An isoleucine on a strand of the target, a redoxin family protein from Actinomycetes, offers a binder both a backbone to hydrogen-bond with and a nonpolar side chain to lean against. The binder here is a nanobody, numbered sequentially along its chain. All structures and outcomes come from predicted complexes and the scoring of their interfaces, with nothing measured.

Target sequence: MPIARLRATDGSVVDLSDLPMGRTVVFVYPRTARPGRPMPPGWDEVVGARGCTAELCGIRDFSTRLRDSGAAGIYGLSAQDAAYQSEAAARLDLDYPLLADPTRQVGRALGLPTLTVSGTTAYRRLTLVAQDGVIEYVFHPVPAPESHAEEVARWLTARRRGGRSGRGRSRPAPDGPTA

Starting nanobody: QVQLVESGGGLVQAGGSLRLSCAASGRNVALIVMGWYRQAPGKQRELVAAIYLFEGTAYGDFVKGRFTISRGNAKNTVYLQMNSLSVEDTAVYYCAAQVMRLNKGSSIEEKSFDYWGQGTQVTVSS

Modelled complex:
Amino acid sequence: MPIARLRATDGSVVDLSDLPMGRTVVFVYPRTARPGRPMPPGWDEVVGARGCTAELCGIRDFSTRLRDSGAAGIYGLSAQDAAYQSEAAARLDLDYPLLADPTRQVGRALGLPTLTVSGTTAYRRLTLVAQDGVIEYVFHPVPAPESHAEEVARWLTARRRGGRSGRGRSRPAPDGPTA
Amino acid sequence: QVQLVESGGGLVQAGGSLRLSCAASGRNVALIVMGWYRQAPGKQRELVAAIYLFEGTAYGDFVKGRFTISRGNAKNTVYLQMNSLSVEDTAVYYCAAQVMRLNKGSSIEEKSFDYWGQGTQVTVSS
Repeated sequence: MPIARLRATDGSVVDLSDLPMGRTVVFVYPRTARPGRPMPPGWDEVVGARGCTAELCGIRDFSTRLRDSGAAGIYGLSAQDAAYQSEAAARLDLDYPLLADPTRQVGRALGLPTLTVSGTTAYRRLTLVAQDGVIEYVFHPVPAPESHAEEVARWLTARRRGGRSGRGRSRPAPDGPTA
Repeated sequence: QVQLVESGGGLVQAGGSLRLSCAASGRNVALIVMGWYRQAPGKQRELVAAIYLFEGTAYGDFVKGRFTISRGNAKNTVYLQMNSLSVEDTAVYYCAAQVMRLNKGSSIEEKSFDYWGQGTQVTVSS
């Protein structure tokens, strides 16, 4: 089941089938607060629901380290609509796009866990790491949203050092693949 | 890039139990969709059980609560506990794996599984 295009806060439309080659990190988060708008009743009592602002700011603060550690693409993703995400991106001065999934099509396609509070359904906090489009790791649960971007950066660094094969060291014969 | 090795098959009396194991290499079993299929002589291969990334499971209609799929993440292994076996459960049981992609949802249709084991024979005697 193909996943549709998603509106991004940088004004683009992101098609998950057309992402750049390399490693993509998708930070899935429940729901940001908007100034002047209350959160759903009971939100603060749900384990894992709080901390979206801290997480998004942490990603911004560590975005250079994430990219230097091998993240070719960095995205936030939530079931909030594009207007909520645009407000958060502007207010928090984010330097990476947020993807709006208000119909939860990504979550239904991938089976992402949700939470529901007072009739509002949001994704649980998790992070997907994909290499060339194939999911290679999932961070779930995320117990410390404020330091999660650094956790992901450390994981990326460890994978580059410990997970490298000898493939880059093999000497290929001069070859031209026949097309 | 994913290798799957089944074990635990064999001969068992009707009413008995077996536990099949599928040891995976190349990918972490917690990060892929894993499934068990079976094929009896002259029959099409059919789903027995599948386990998704986030704890969801699916079972073939014929299972009727007798079988349970689970993950042993420490050993990178998926298990199929089979209880209350009958002669109709006699088949070759195959382990299968599907890598997850950002641009495509998961499926438990046979054609959606990219990697297959060699199979292990289960024979239930009456």

At the start, Met100 in the nanobody's CDR3 pairs its backbone with that isoleucine, target Ile135. Binder Leu102 pairs likewise with target Gly133 and rests against Thr24, Leu128, Ala130 and Ile135. From CDR2, Phe54 covers a separate target patch of Leu112, Pro113, Leu126, Val138 and His140. Each candidate is compared with its parent, the best design so far.

The first candidate, S106F in CDR3, is predicted to improve binding. Serine holds target Ala109 through a backbone hydrogen bond alone. Phenylalanine keeps that bond and lays its ring against Ala109 and Leu110, so the gain probably comes from covering nonpolar surface on this target helix. This candidate becomes the parent.

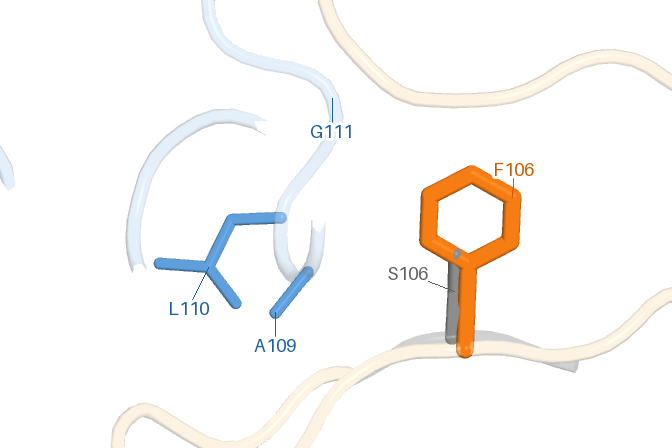
S106F beside target Ala109, Leu110 and Gly111, with the old side chain gray, the new one orange and target residues blue. Here and below, any dashes link polar atoms that lie close in one sampled model; the text counts only contacts that most of the models share.

With F54N+R101Y+N103M, predicted binding is sharply reduced. In the parent, Phe54 covers its largely nonpolar patch, Arg101 leans on target Val134, and Asn103 meets target Ile3, Leu16 and Ser17. The candidate has no reliable pose, so its contacts are unknown. Replacing a large ring with a small amide is a plausible cause, though the edits cannot be separated.

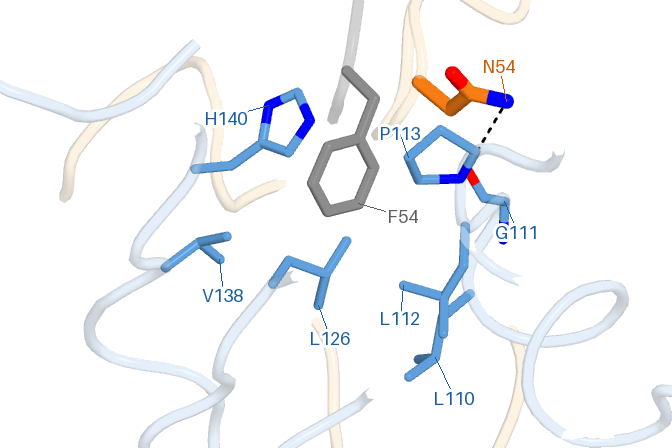
F54N among target Leu112, Pro113, Leu126, Val138 and His140.

N28Y+L53M+F54Q is computed to be strongly unfavorable. Binder Asn28 has no consistent partner in the parent and Leu53 only grazes target Gly111 and Val138, leaving Phe54 as the main contact disturbed. Suspicion therefore falls on the polar glutamine, but the complex is too uncertain to confirm this.

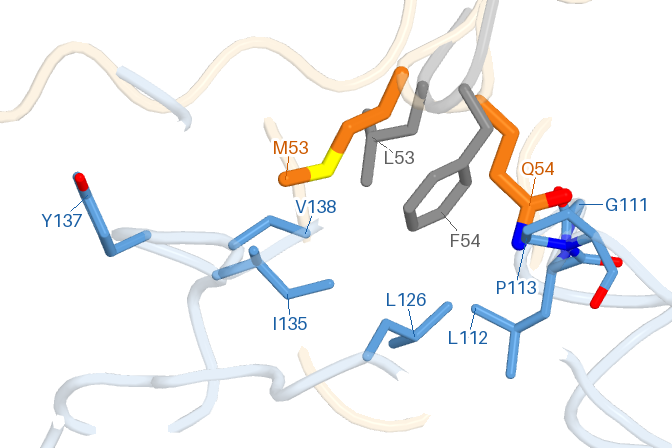
L53M+F54Q laid onto the parent's pose, near target Gly111, Leu112, Pro113, Leu126 and Val138.

L31H+L102H is predicted to diminish binding greatly. The parent's Leu31, in CDR1, lies along target Glu136, Tyr137 and Val138, while its Leu102 sits against target Leu128, Ala130 and Ile135. No dependable placement emerges with the histidines. Their polar rings may be costly to bury where leucine fits, and either edit could be responsible.

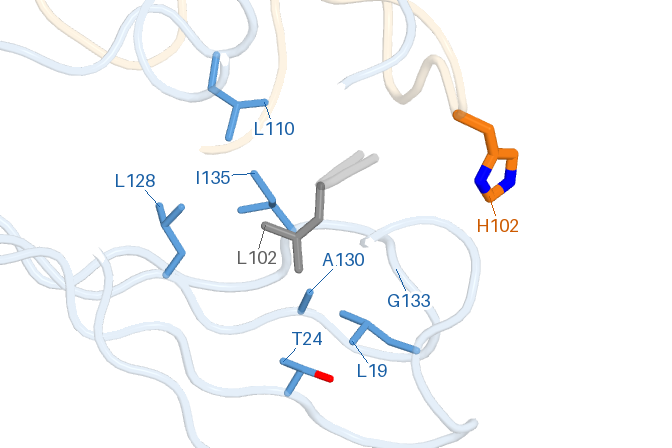
L102H laid onto the parent's pose, with target Thr24, Leu128, Ala130, Gly133 and Ile135.

The candidate F54Y+R101Y is inferior by the score. Binder Tyr54 retains the phenylalanine's partners and adds target Gly111, and Tyr101 rests on target Val134 as arginine does. The contacts do not explain the loss, although burying a hydroxyl without a hydrogen-bond partner could contribute.

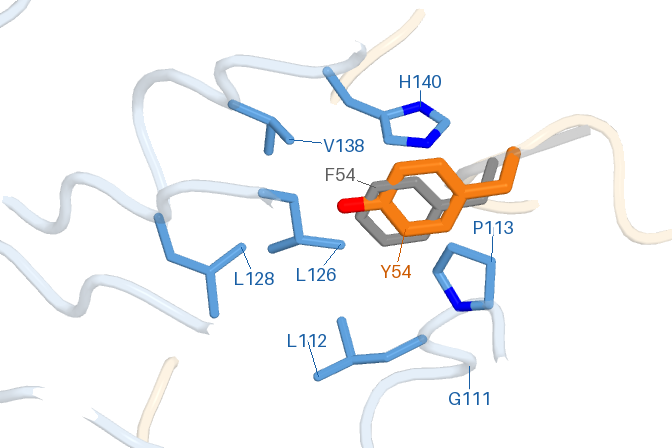
F54Y against target Gly111, Leu112, Pro113, Leu126, Val138 and His140.

F106N is predicted to impair binding. Asparagine preserves the backbone bond to target Ala109 and adds a hydrogen bond to the backbone of Leu110, but gives up the ring's packing on both. The pose also shifts, parting binder Phe54 from target His140 and binder Asn103 from target Leu16. The extra polar bond apparently does not repay the lost nonpolar contact.

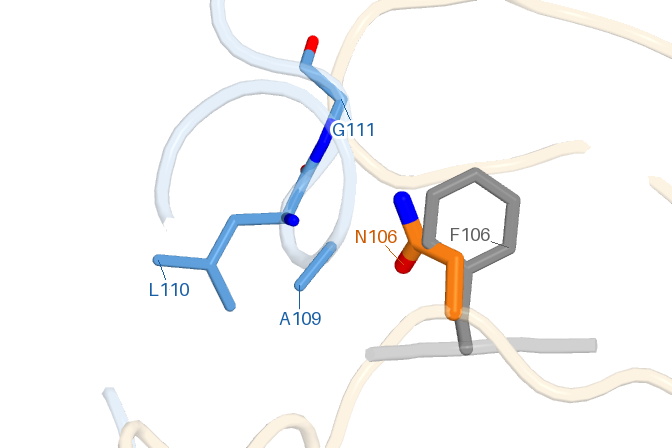
F106N next to target Ala109, Leu110 and Gly111.

With E55G+N103G+S107K, predicted binding is improved. Binder position 55 has no lasting target contact before or after, and Lys107 only brushes target Met1. Gly103 gives up the asparagine's backbone bond to target Ile3 and most of its contact with Leu16 and Ser17, while neighboring binder Leu102 now reaches Leu16. Glycine may let the loop seat that leucine better, or removing a charge beside Phe54 may help, but neither effect is isolated. All three edits pass into the new parent.

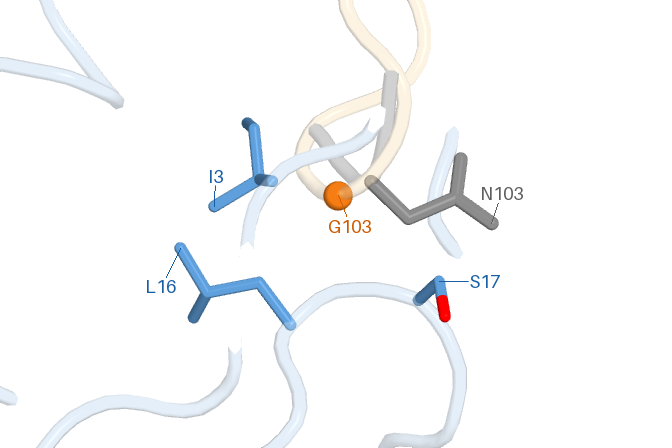
N103G near target Ile3, Leu16 and Ser17.

L102F+F106Q is far inferior by the score. The parent's Leu102 fits among target Leu16, Thr24, Val26 and Ala130. Phenylalanine keeps the backbone bond to target Gly133, loses Thr24 and adds Leu19, Leu110 and Leu128. Binder Gln106 touches target Leu110 and bonds to its backbone but no longer packs against Ala109, and binder Phe54 loses target His140. Crowding at 102, loss of the ring at 106, or both may be at fault; touching more residues need not mean a better fit.

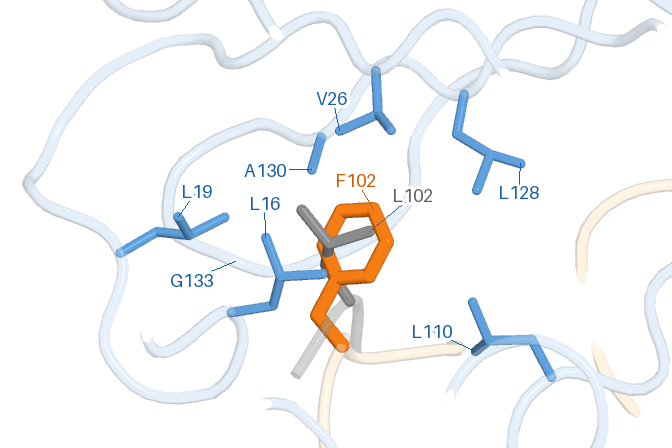
L102F surrounded by target Leu16, Leu19, Val26, Leu110, Leu128 and Ala130.

R27Y+L102T+G105F is predicted to impair binding severely. In the parent, Arg27 only skims target Val134 and Ile135, and Gly105 only skims Ala109. Threonine would fill the Leu102 pocket less well, and phenylalanine at 105 could distort the loop. Without a trustworthy pose, both explanations remain conjecture.

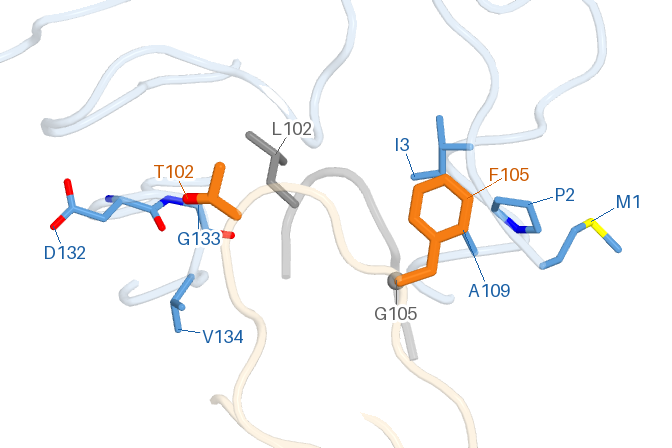
L102T+G105F laid onto the parent's pose, near target Met1, Pro2, Ile3, Ala109 and Gly133.

F106S, a return to the starting residue, is computed to be unfavorable. Serine keeps the backbone pairing with target Ala109 and adds a hydrogen bond to that residue's backbone, but the packing on Ala109 and Leu110 disappears. As with asparagine, this suggests that covering the helix matters more than an added polar bond.

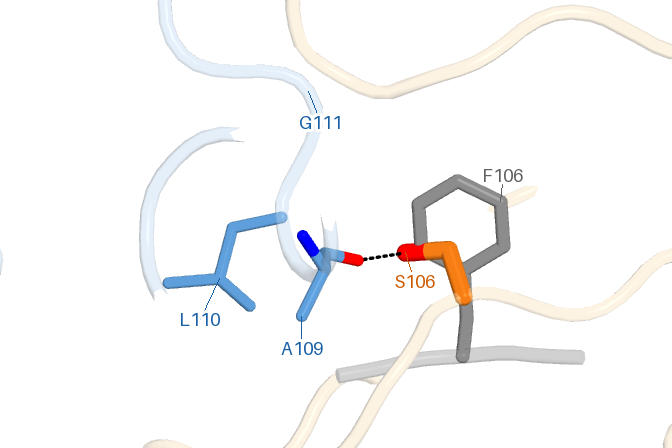
F106S alongside target Ala109, Leu110 and Gly111.

With R101N+K104T+F106Y, predicted binding is essentially unchanged. Binder Asn101 trades contact with target Val134 for a hydrogen bond to the backbone of Gly133, and position 104 remains peripheral. Binder Tyr106 still lies on target Leu110, though it loses the packing and bond to Ala109. Another aromatic ring seems tolerable here, unless gains and losses among the edits cancel. The parent stays.

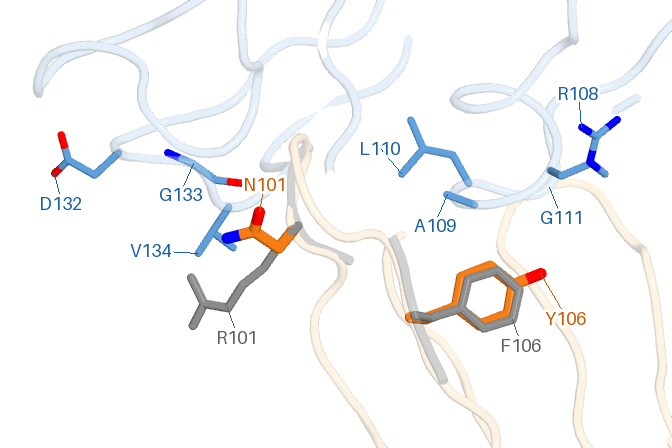
R101N+F106Y with target Ala109, Leu110, Gly133 and Val134.

F54Y on its own is predicted to diminish binding sharply. Tyrosine keeps target Leu112, Pro113 and His140 but leaves the strand residues Leu126 and Val138. It instead meets Thr178 in the target's tail, while binder Asn73 picks up target Asp175. Tyrosine stays on the patch in F54Y+R101Y, yet that candidate also scores below its parent. Together they suggest that the hydroxyl suits this nonpolar site poorly, whether or not the ring stays seated.

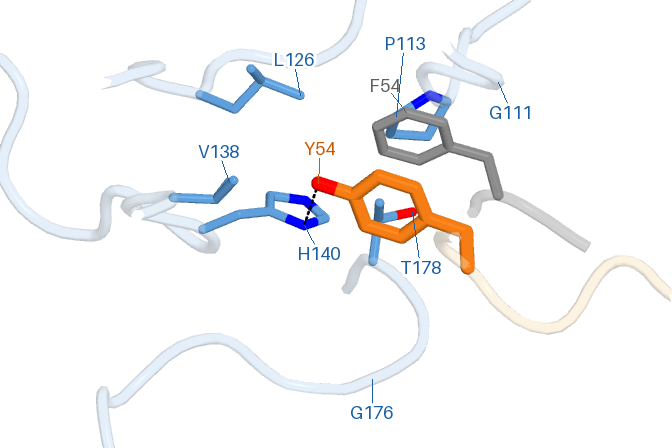
F54Y with target Pro113, Leu126, Val138, His140 and Thr178.

For F54I+L102Y+K104L, predicted binding is greatly reduced. The parent's Lys104 only grazes target Met1 and Ile3, whereas its Phe54 and Leu102 are both well embedded. Isoleucine lacks the broad ring face at 54, and tyrosine brings bulk and polarity to 102. Either could disrupt the interface, but the nanobody cannot be placed well enough to tell.

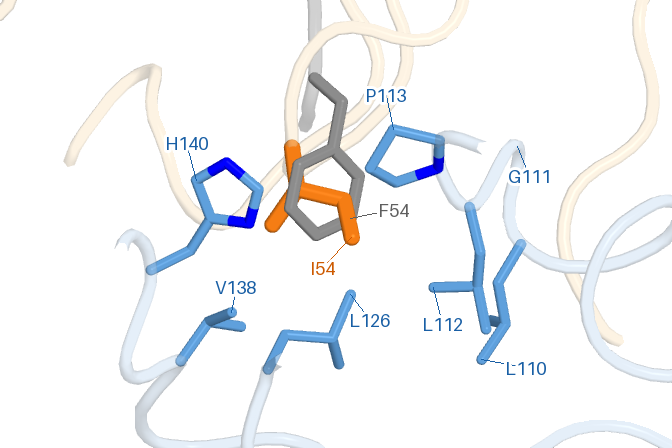
F54I near target Leu112, Pro113, Leu126, Val138 and His140.

R101F+L102V+F106L is computed to be highly unfavorable. The edits alter the binder residues lying on target Val134, in the pocket around Val26, and over Ala109 and Leu110, and no convincing complex results. Valine may be too short for the pocket, though its share of the loss is unknown. Since every replacement is hydrophobic, nonpolar character alone appears insufficient.

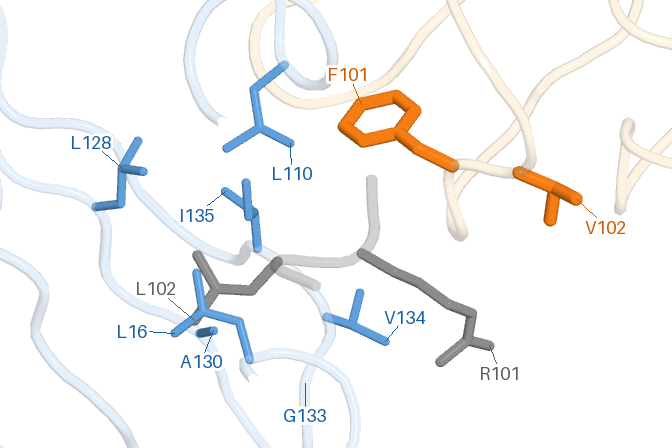
R101F+L102V laid onto the parent's pose, with target Leu16, Leu128, Ala130, Val134 and Ile135.

N28T+K107S is predicted to boost binding. Binder Thr28 lightly touches target Glu136 and Arg159, where asparagine has no regular partner, and restoring Ser107 removes a glancing contact with target Met1. The larger changes lie elsewhere. Binder Ala30 now pairs its backbone with target Ile135 and packs against it, and binder Leu102 reaches Ile135 too. In exchange, binder Leu31 leaves target Tyr137 and Val138, and binder Arg101 leaves target Val134. A resettling of CDR1 along the strand may explain the gain, but neither edit is tested alone. Both are kept.

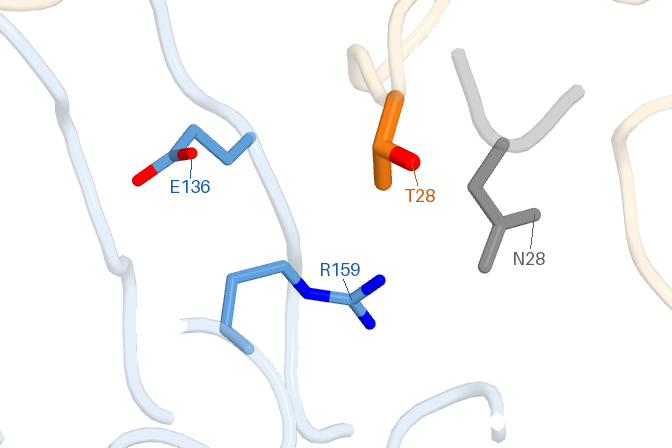
N28T near target Glu136 and Arg159, with the parent laid onto the new pose.

This candidate is the best overall and is far superior to the start by the score. It carries N28T+E55G+N103G+S106F, with position 107 back at serine.

Final nanobody: QVQLVESGGGLVQAGGSLRLSCAASGRTVALIVMGWYRQAPGKQRELVAAIYLFGGTAYGDFVKGRFTISRGNAKNTVYLQMNSLSVEDTAVYYCAAQVMRLGKGFSIEEKSFDYWGQGTQVTVSS

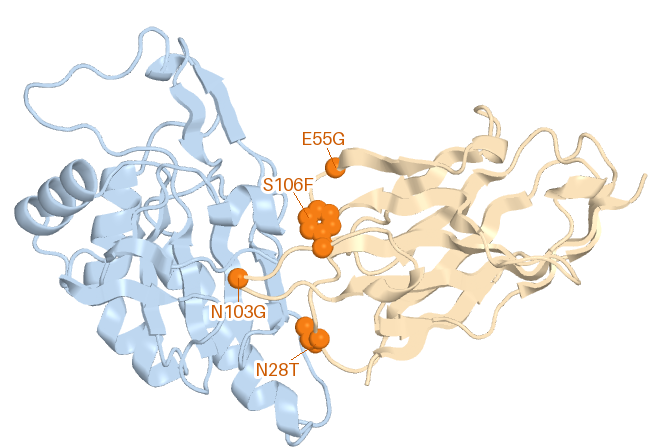
The whole final complex, with the target pale blue, the binder pale orange and side chains that differ from the start as orange spheres.

The predictions favor a binder that combines backbone pairing with well-fitted nonpolar side chains. Binder Ala30 and Met100 pair with target Ile135, binder Leu102 pairs with target Gly133, and binder Val29 and Val99 cover target Val134. Positions 29, 30, 99 and 100 are never varied, so their roles rest on the modelled contacts alone.

Around that strand, the predictions favor phenylalanine at binder position 54 for the target's Leu112, Pro113, Leu126 and Val138 patch, where even tyrosine is unfavorable. At binder 106 they favor an aromatic ring over target Ala109 and Leu110, with phenylalanine best supported. At binder 102 they favor leucine for the pocket lined by target Leu16, Val26, Ala130 and Ile135: every candidate replacing it scores far lower, although each also carries other edits. Binder Thr28, Gly55 and Gly103 have support only as parts of combinations. The changes to avoid are polar groups at 54, a different size or polarity at 102, and small polar residues at 106 that exchange the ring's packing for a hydrogen bond.